Side-chain substitutions in a minibinder against an alpha-L-rhamnosidase C-terminal domain

An exposed β-strand poses a twofold chemical problem: its backbone needs hydrogen-bond partners in place of water, while the nonpolar side chains around it need a complementary cover. The site considered here, on an alpha-L-rhamnosidase C-terminal domain-containing protein from Acidobacteriota, combines such a strand with an adjoining loop. All structures and outcomes below come from computation, and none from an assay.

Target sequence: MLRLVAGIRPAAPQFSEIVIEPHLGHLQNVTATMPHPKGRIDVSYTAQSGGGTSAKIAVPEGVPARLIWKGRTYSLRSGAQTLQLP

Starting 78-residue binder: SGASLTFSKEVFDKLKAKTGGKKLSDSELIKAAAELFGISPSEIKSVVFDEKDKTVHLELKHPDIELVNKVINNAANN

The binder's first strand pairs with target Asn29, Thr31 and Thr33, and its third helix lies across target Met34, Val30 and the His23–Leu27 loop. Substitutions always refer to the binder. Each mutant is built from and compared with the current lead, initially the starting design.

(1) Here Ile72Leu + Ala75Val is examined, and predicted binding is greatly diminished. In the third helix, Ile72 rests against target Val30 and Ala75 only grazes target Leu27. The mutant has no reliable placement on the target. Both substitutions remain hydrophobic, so shape or helix stability may matter, but their effects cannot be separated.

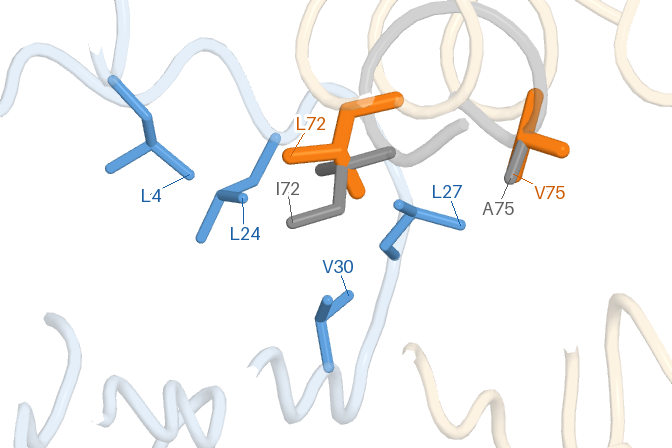
Ile72Leu + Ala75Val near target Leu24, Leu27 and Val30, with old side chains gray, new ones orange and target residues blue. Dashes in these pictures mark polar contacts in a single prediction; the discussion ignores those that don't recur across predictions.

(2) For the Ile72Lys mutant, predicted affinity falls sharply. The contact with target Val30 gives way to an uncertain complex. This single substitution suggests that the nonpolar surface there accommodates a charged, flexible side chain poorly.

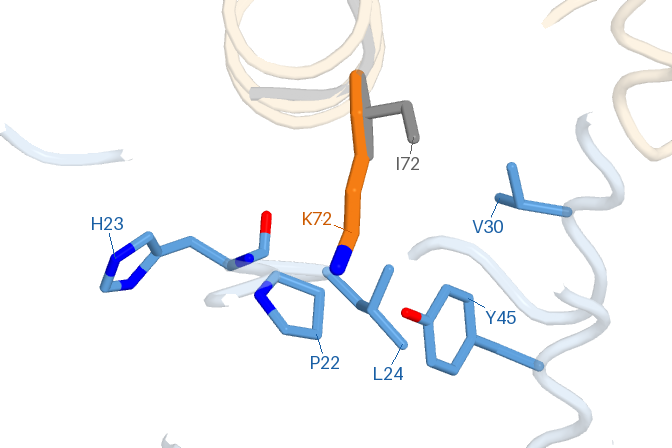
Ile72Lys, overlaid on the earlier pose, near target His23, Leu24 and Val30.

(3) Modelled affinity after Glu10Tyr + Ile65Lys stands far below that of the current lead. Glu10, in the first helix, touches target Leu27 and Gln28 and hydrogen-bonds to the Gln28 backbone; Ile65, in the third, covers target Met34. No dependable pose remains, and either the added ring or the added charge could be responsible.

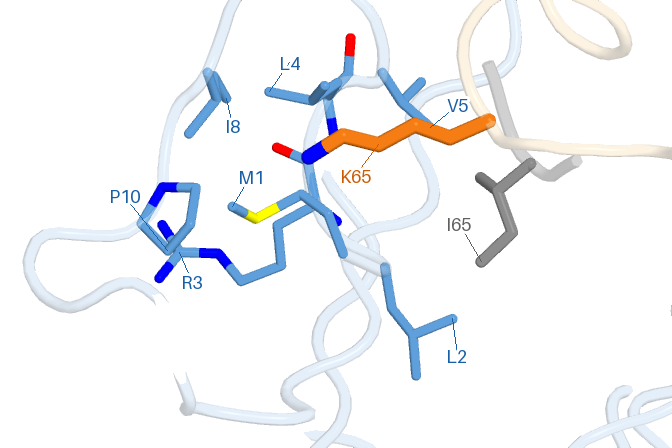
Ile65Lys, overlaid on the earlier pose, near target Leu4, Val5 and Ile8.

(4) Benchmarked against the current lead, Pro63Asp + Ala75Leu ranks much lower for predicted binding. Loop residue Pro63 meets target Pro35, while Ala75 skims target Leu27. The mutant cannot be docked with confidence, perhaps because it exchanges a nonpolar ring for a charge or crowds the helix.

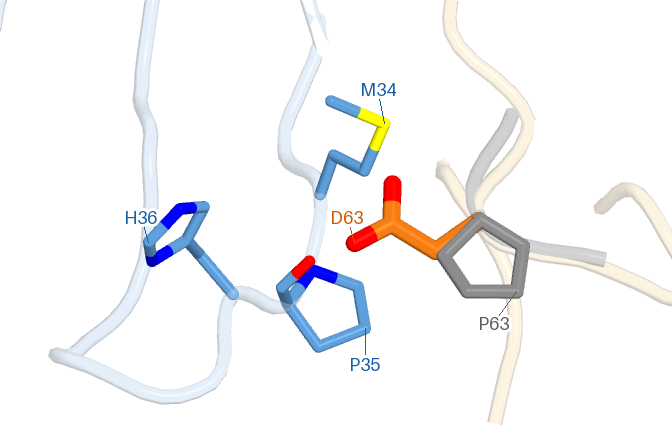
Pro63Asp, overlaid on the earlier pose, near target Met34, Pro35 and His36.

(5) With Ala3Pro + Phe7Gln + Asn69Tyr, the binder likely ranks far below the current lead. Ala3 contacts target Met34, Phe7 contacts target Val30, and Asn69 brushes target Glu21. The new complex is unresolved. Proline removes a backbone NH beside the pairing strand and glutamine removes an aromatic cover, but no substitution is tested alone.

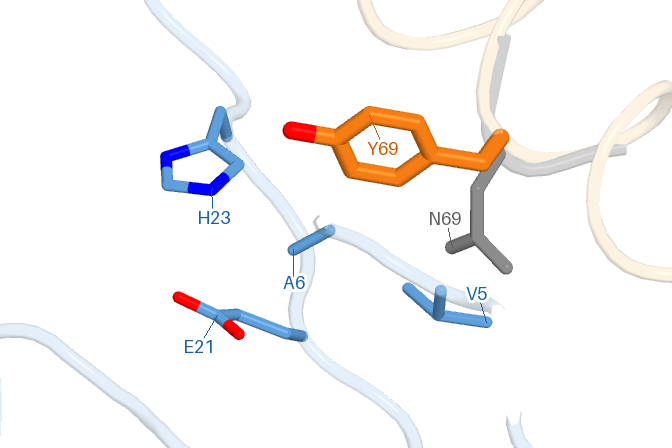
Asn69Tyr, overlaid on the earlier pose, near target Glu21 and His23.

(6) Glu10Ala is examined next, and computed binding is diminished. Alanine gives up the contacts with target Leu27 and Gln28, including the hydrogen bond, and only grazes target His26. Binder Ser8 also loses its main-chain pairing with target Asn29. Glutamate's reach and polar tip may therefore help secure this end of the strand.

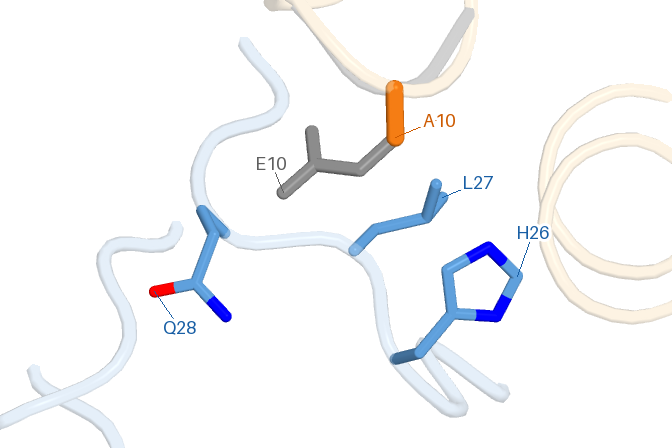
Glu10Ala beside target His26, Leu27 and Gln28.

(7) For Ser1Ile + Ile65Ser, predicted affinity falls. Ile1 sits against target Pro35, which Ser1 scarcely reaches, and Ser65 keeps target Met34 while adding Arg9. Elsewhere, binder Ser8 loses its main-chain pairing with target Asn29, Glu10 its packing against target Gln28, and Asn73 its hydrogen bond to target His23. The local gains appear to come with a loosening of the wider interface.

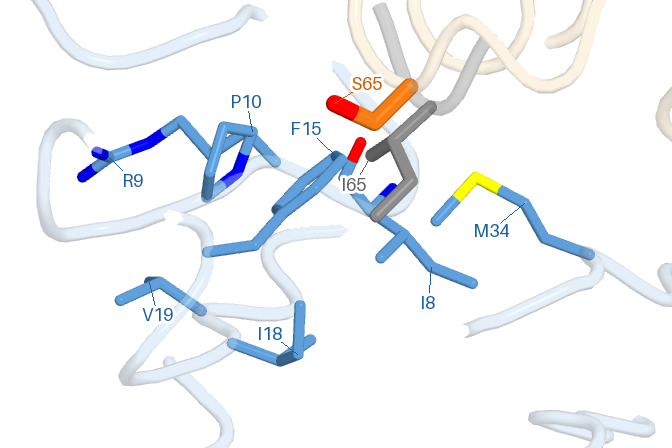
Ile65Ser near target Arg9, Ile18 and Met34.

(8) Predicted affinity after Ile65Met + Ile72Arg + Asn73Asp stands far below that of the current lead. These third-helix positions contact target Met34, Val30 and His23, respectively, and the mutant finds no trustworthy arrangement. Arginine echoes the charge introduced in mutant 2, while aspartate lacks the amide with which Asn73 can donate a hydrogen bond to the His23 backbone. Either could contribute.

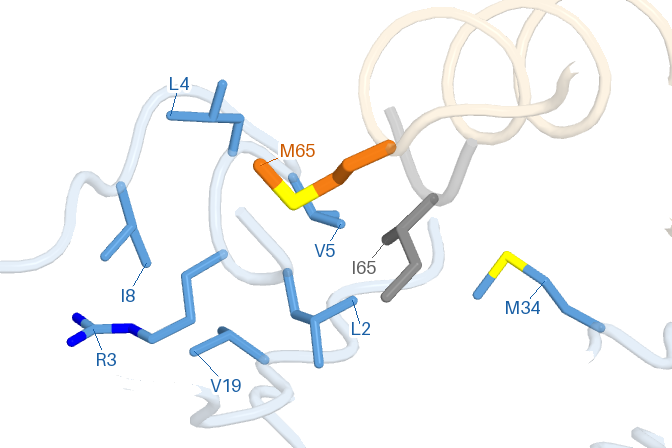
Ile65Met, overlaid on the earlier pose, near target Ile8, Val19 and Met34.

(9) Against the current lead, Ser4Arg + Glu66Trp ranks higher for predicted binding. Arg4, in the first strand, keeps serine's main-chain hydrogen bond to target Thr33, and third-helix position 66 has no persistent target contact before or after. The contacts do not explain the gain. This mutant becomes the current lead.

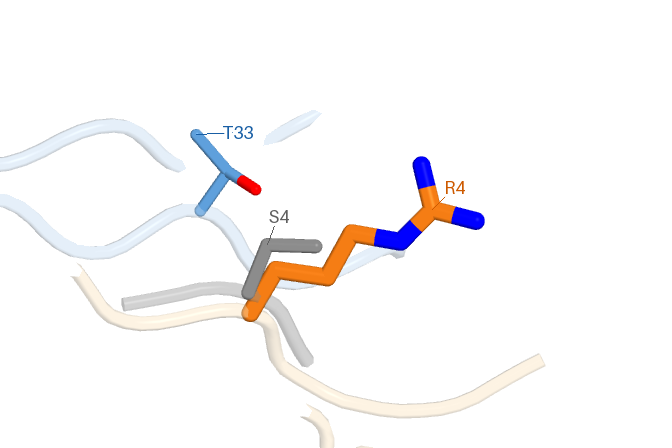
Ser4Arg beside target Thr33.

(10) With Ala3Asn + Ile72Leu + Ala76Thr, the binder is expected to rank far below the current lead. The original residues meet target Met34, Val30 and the Leu24/Leu27 pair, respectively; the mutant's placement is uncertain. Both alanines become larger and more polar at nonpolar contacts. Leu72 recurs from mutant 1, again with other substitutions.

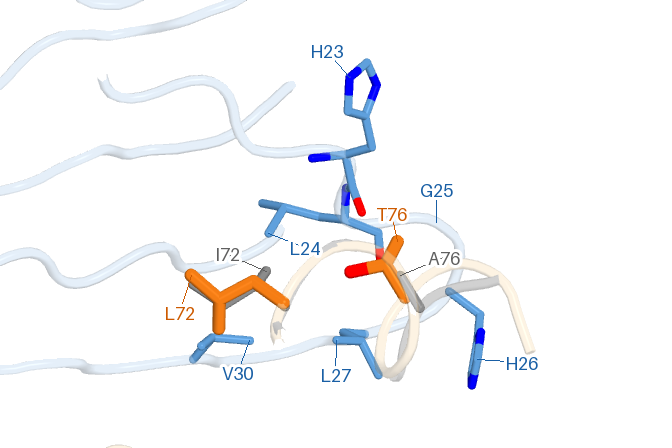
Ile72Leu + Ala76Thr, overlaid on the earlier pose, near target Leu24, Leu27 and Val30.

(11) Here Ser1Leu + Ala3Tyr + Ala76Thr is examined, and modelled binding is greatly diminished. Larger side chains replace small ones facing target Pro35, Met34 and the Leu24/Leu27 pair, and no credible complex emerges. Together with mutant 10, this hints at limited room around binder position 3 or 76.

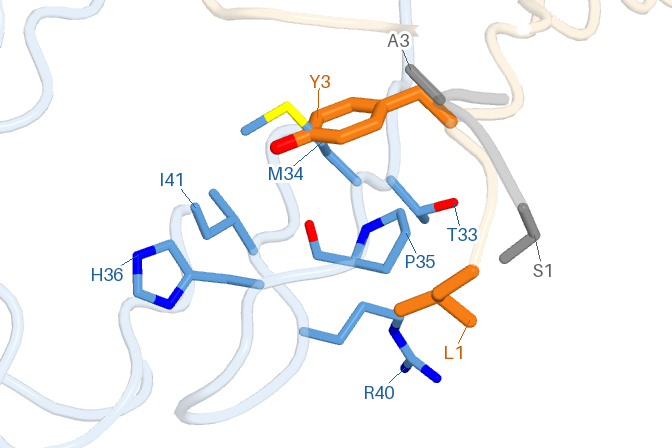
Ser1Leu + Ala3Tyr, overlaid on the earlier pose, near target Thr33, Met34 and Pro35.

(12) For Arg4Ser + Lys14Asn + Asn77Gln, predicted affinity stays about level. Ser4 retains the main-chain bond to target Thr33, and helical positions 14 and 77 have no lasting target contact in either form. Binder Phe7 gains target Leu27, while Pro63 loses a contact it has acquired with target Met34. Arginine thus seems dispensable at position 4, although the current lead keeps it.

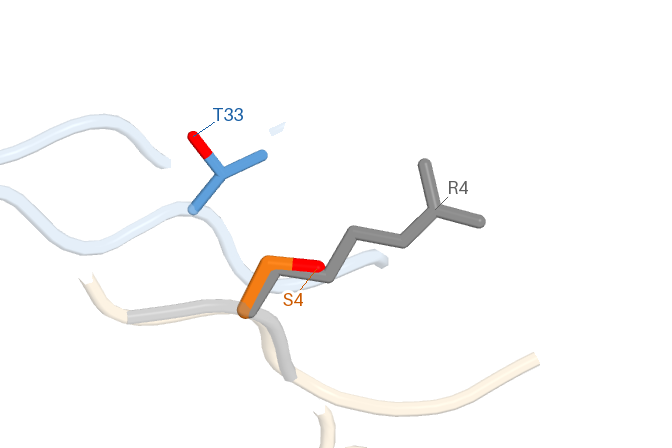
Arg4Ser beside target Thr33.

(13) Computed affinity after Gly2Leu + Val48Arg stands far below that of the current lead. Loop residue Gly2 skims target Pro35, and Leu2 skims both Pro35 and Thr33. Position 48, in the second strand, stays clear of the target. Binder Pro63 loses target Met34, but it also does so in mutant 12, so the contacts leave this drop unexplained.

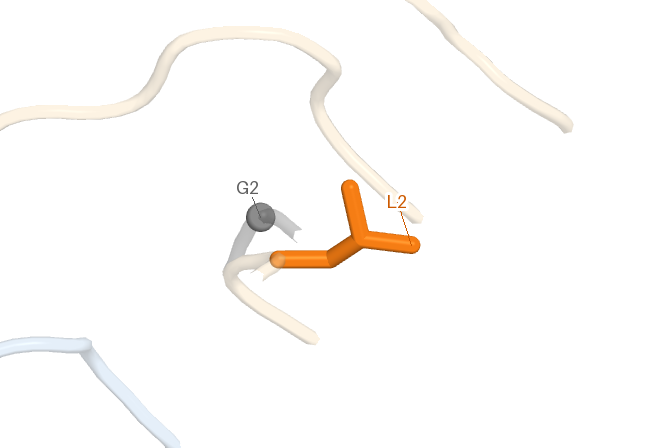
Gly2Leu, with the old binder overlaid on the new pose and no target residue close enough to draw.

(14) Benchmarked against the current lead, Arg4Ala + Pro63Glu + Ala76Leu ranks much lower for predicted binding. The pairing with target Thr33 and the contacts with Met34, Pro35, Leu24 and Leu27 give way to an unreliable pose. Since position 4 accepts serine, the acid at 63 and the bulk at 76 are the likelier causes.

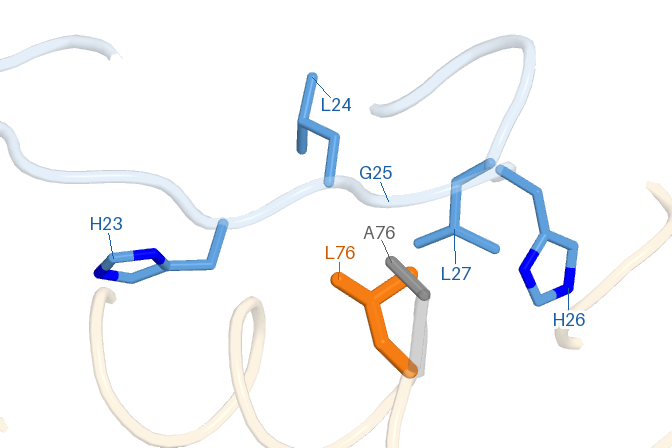
Ala76Leu near target His23, Leu24 and Leu27.

(15) With Ala3Val + Thr6Asn + Ser8Lys, the binder likely ranks far below the current lead. Ala3 touches target Met34, Thr6 pairs with target Thr31, and Ser8 hydrogen-bonds to the target Asn29 backbone. The mutant has no well-defined binding mode. Asparagine favors strands less than threonine does, and lysine lacks serine's short hydroxyl, so the pairing may be destabilized.

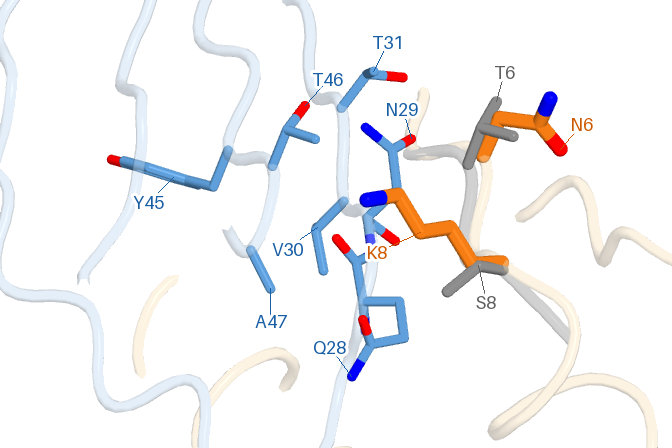
Thr6Asn + Ser8Lys, overlaid on the earlier pose, near target Asn29, Val30 and Thr31.

(16) Trp66Asn + Lys70Ala + Val71Ala is examined here, and predicted binding is enhanced. None of these third-helix positions holds a steady target contact before or after. Alanine's helix-forming tendency might help indirectly, but the contacts offer no explanation. All three substitutions are carried forward in the new lead.

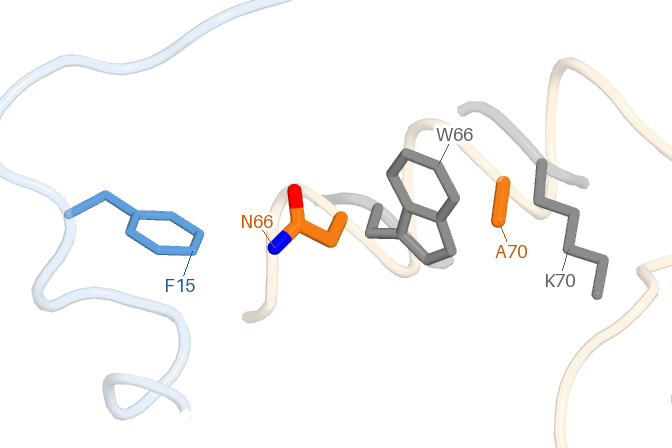
Trp66Asn + Lys70Ala with target Phe15.

(17) For Arg4Glu + Glu10Asp, modelled affinity falls steeply. Glu4 preserves the pairing with target Thr33. The shorter Asp10 keeps target Leu27 and the hydrogen bond to the Gln28 backbone but no longer lies against Gln28, and binder Val11 loses Leu27. Reduced reach would fit mutant 6, although the charge reversal at position 4 may matter too.

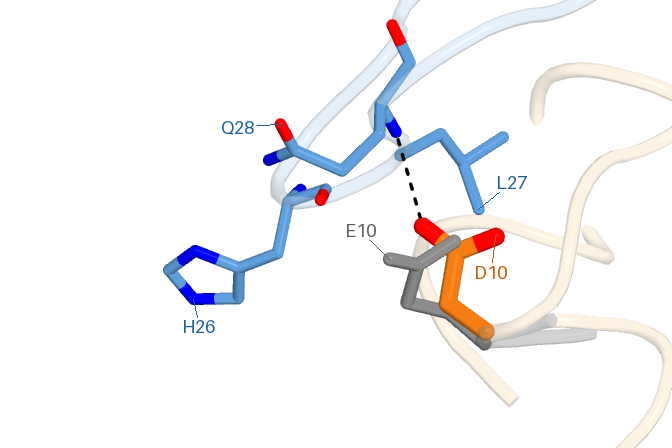
Glu10Asp beside target His26, Leu27 and Gln28.

(18) Predicted affinity after Pro63Asp alone stands far below that of the current lead. Aspartate still touches target Met34 and Pro35, so lost contacts are not the explanation. A carboxylate against nonpolar side chains, or the loss of proline's loop rigidity, would fit this result as well as mutants 4 and 14.

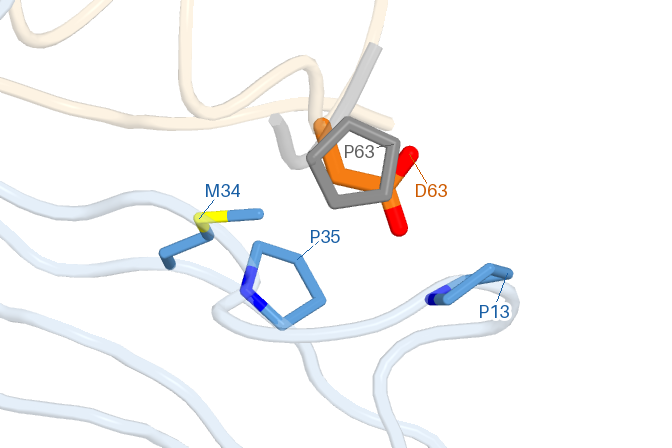
Pro63Asp near target Pro13, Met34 and Pro35.

(19) Benchmarked against the current lead, Asn69Met ranks higher for predicted binding. In the third helix, Asn69 by now hydrogen-bonds to the target Val19 backbone; methionine instead lies along target Ile20 and Glu21. Binder Asn73 gains contact with target Pro22, and Asn77 gains a hydrogen bond to the target His23 backbone. The flexible nonpolar chain apparently seats the helix more closely, and the substitution is retained.

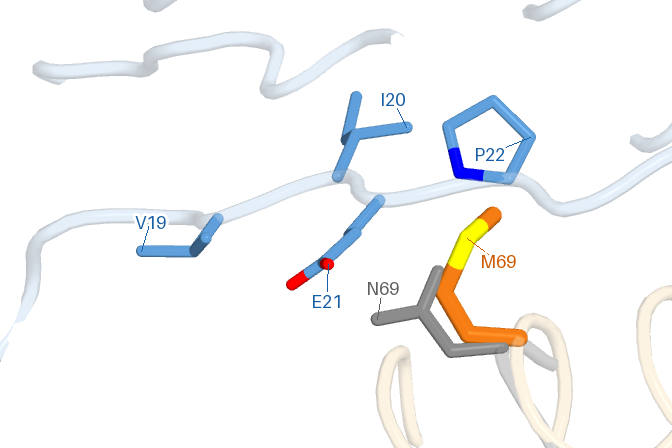
Asn69Met beside target Val19, Ile20, Glu21 and Pro22.

Mutant 19 is the best design overall, with a confidently modelled interface and predicted binding far better than the start. Its net substitutions are Ser4Arg + Glu66Asn + Asn69Met + Lys70Ala + Val71Ala.

Final sequence: SGARLTFSKEVFDKLKAKTGGKKLSDSELIKAAAELFGISPSEIKSVVFDEKDKTVHLELKHPDINLVMAAINNAANN

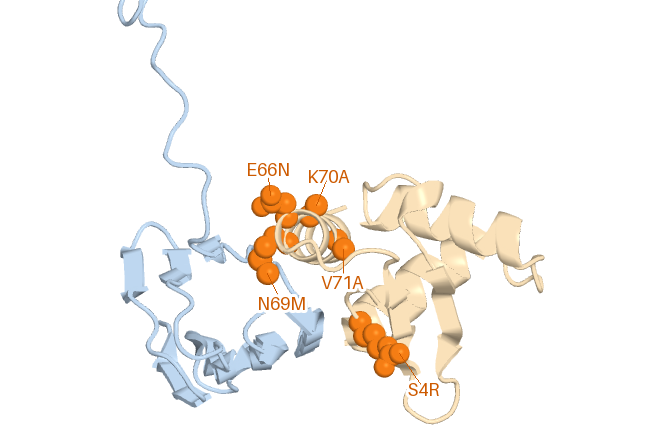
The final complex, with the target pale blue, the binder pale orange and side chains that differ from the start as orange spheres.

For this target, the predictions favor main-chain pairing from binder positions 4, 6 and 8 to target Thr33, Thr31 and Asn29, with serine or arginine acceptable at 4. Nonpolar binder residues cover the surrounding surface: Leu5 on target Ala32, Phe7 and Ile72 on Val30, Ile65 on Met34, and Pro63 on Pro35. Toward the target loop, they favor a flexible hydrophobe such as methionine at 69, amides at 73 and 77 to hydrogen-bond to the backbone, and a side chain with glutamate's reach at 10.

The clearest things to avoid are lysine at 72, aspartate at 63 and truncation to alanine at 10, each predicted to weaken binding on its own. Keeping binder positions 3, 75 and 76 as small as alanine also seems prudent, although that evidence comes only from combined substitutions.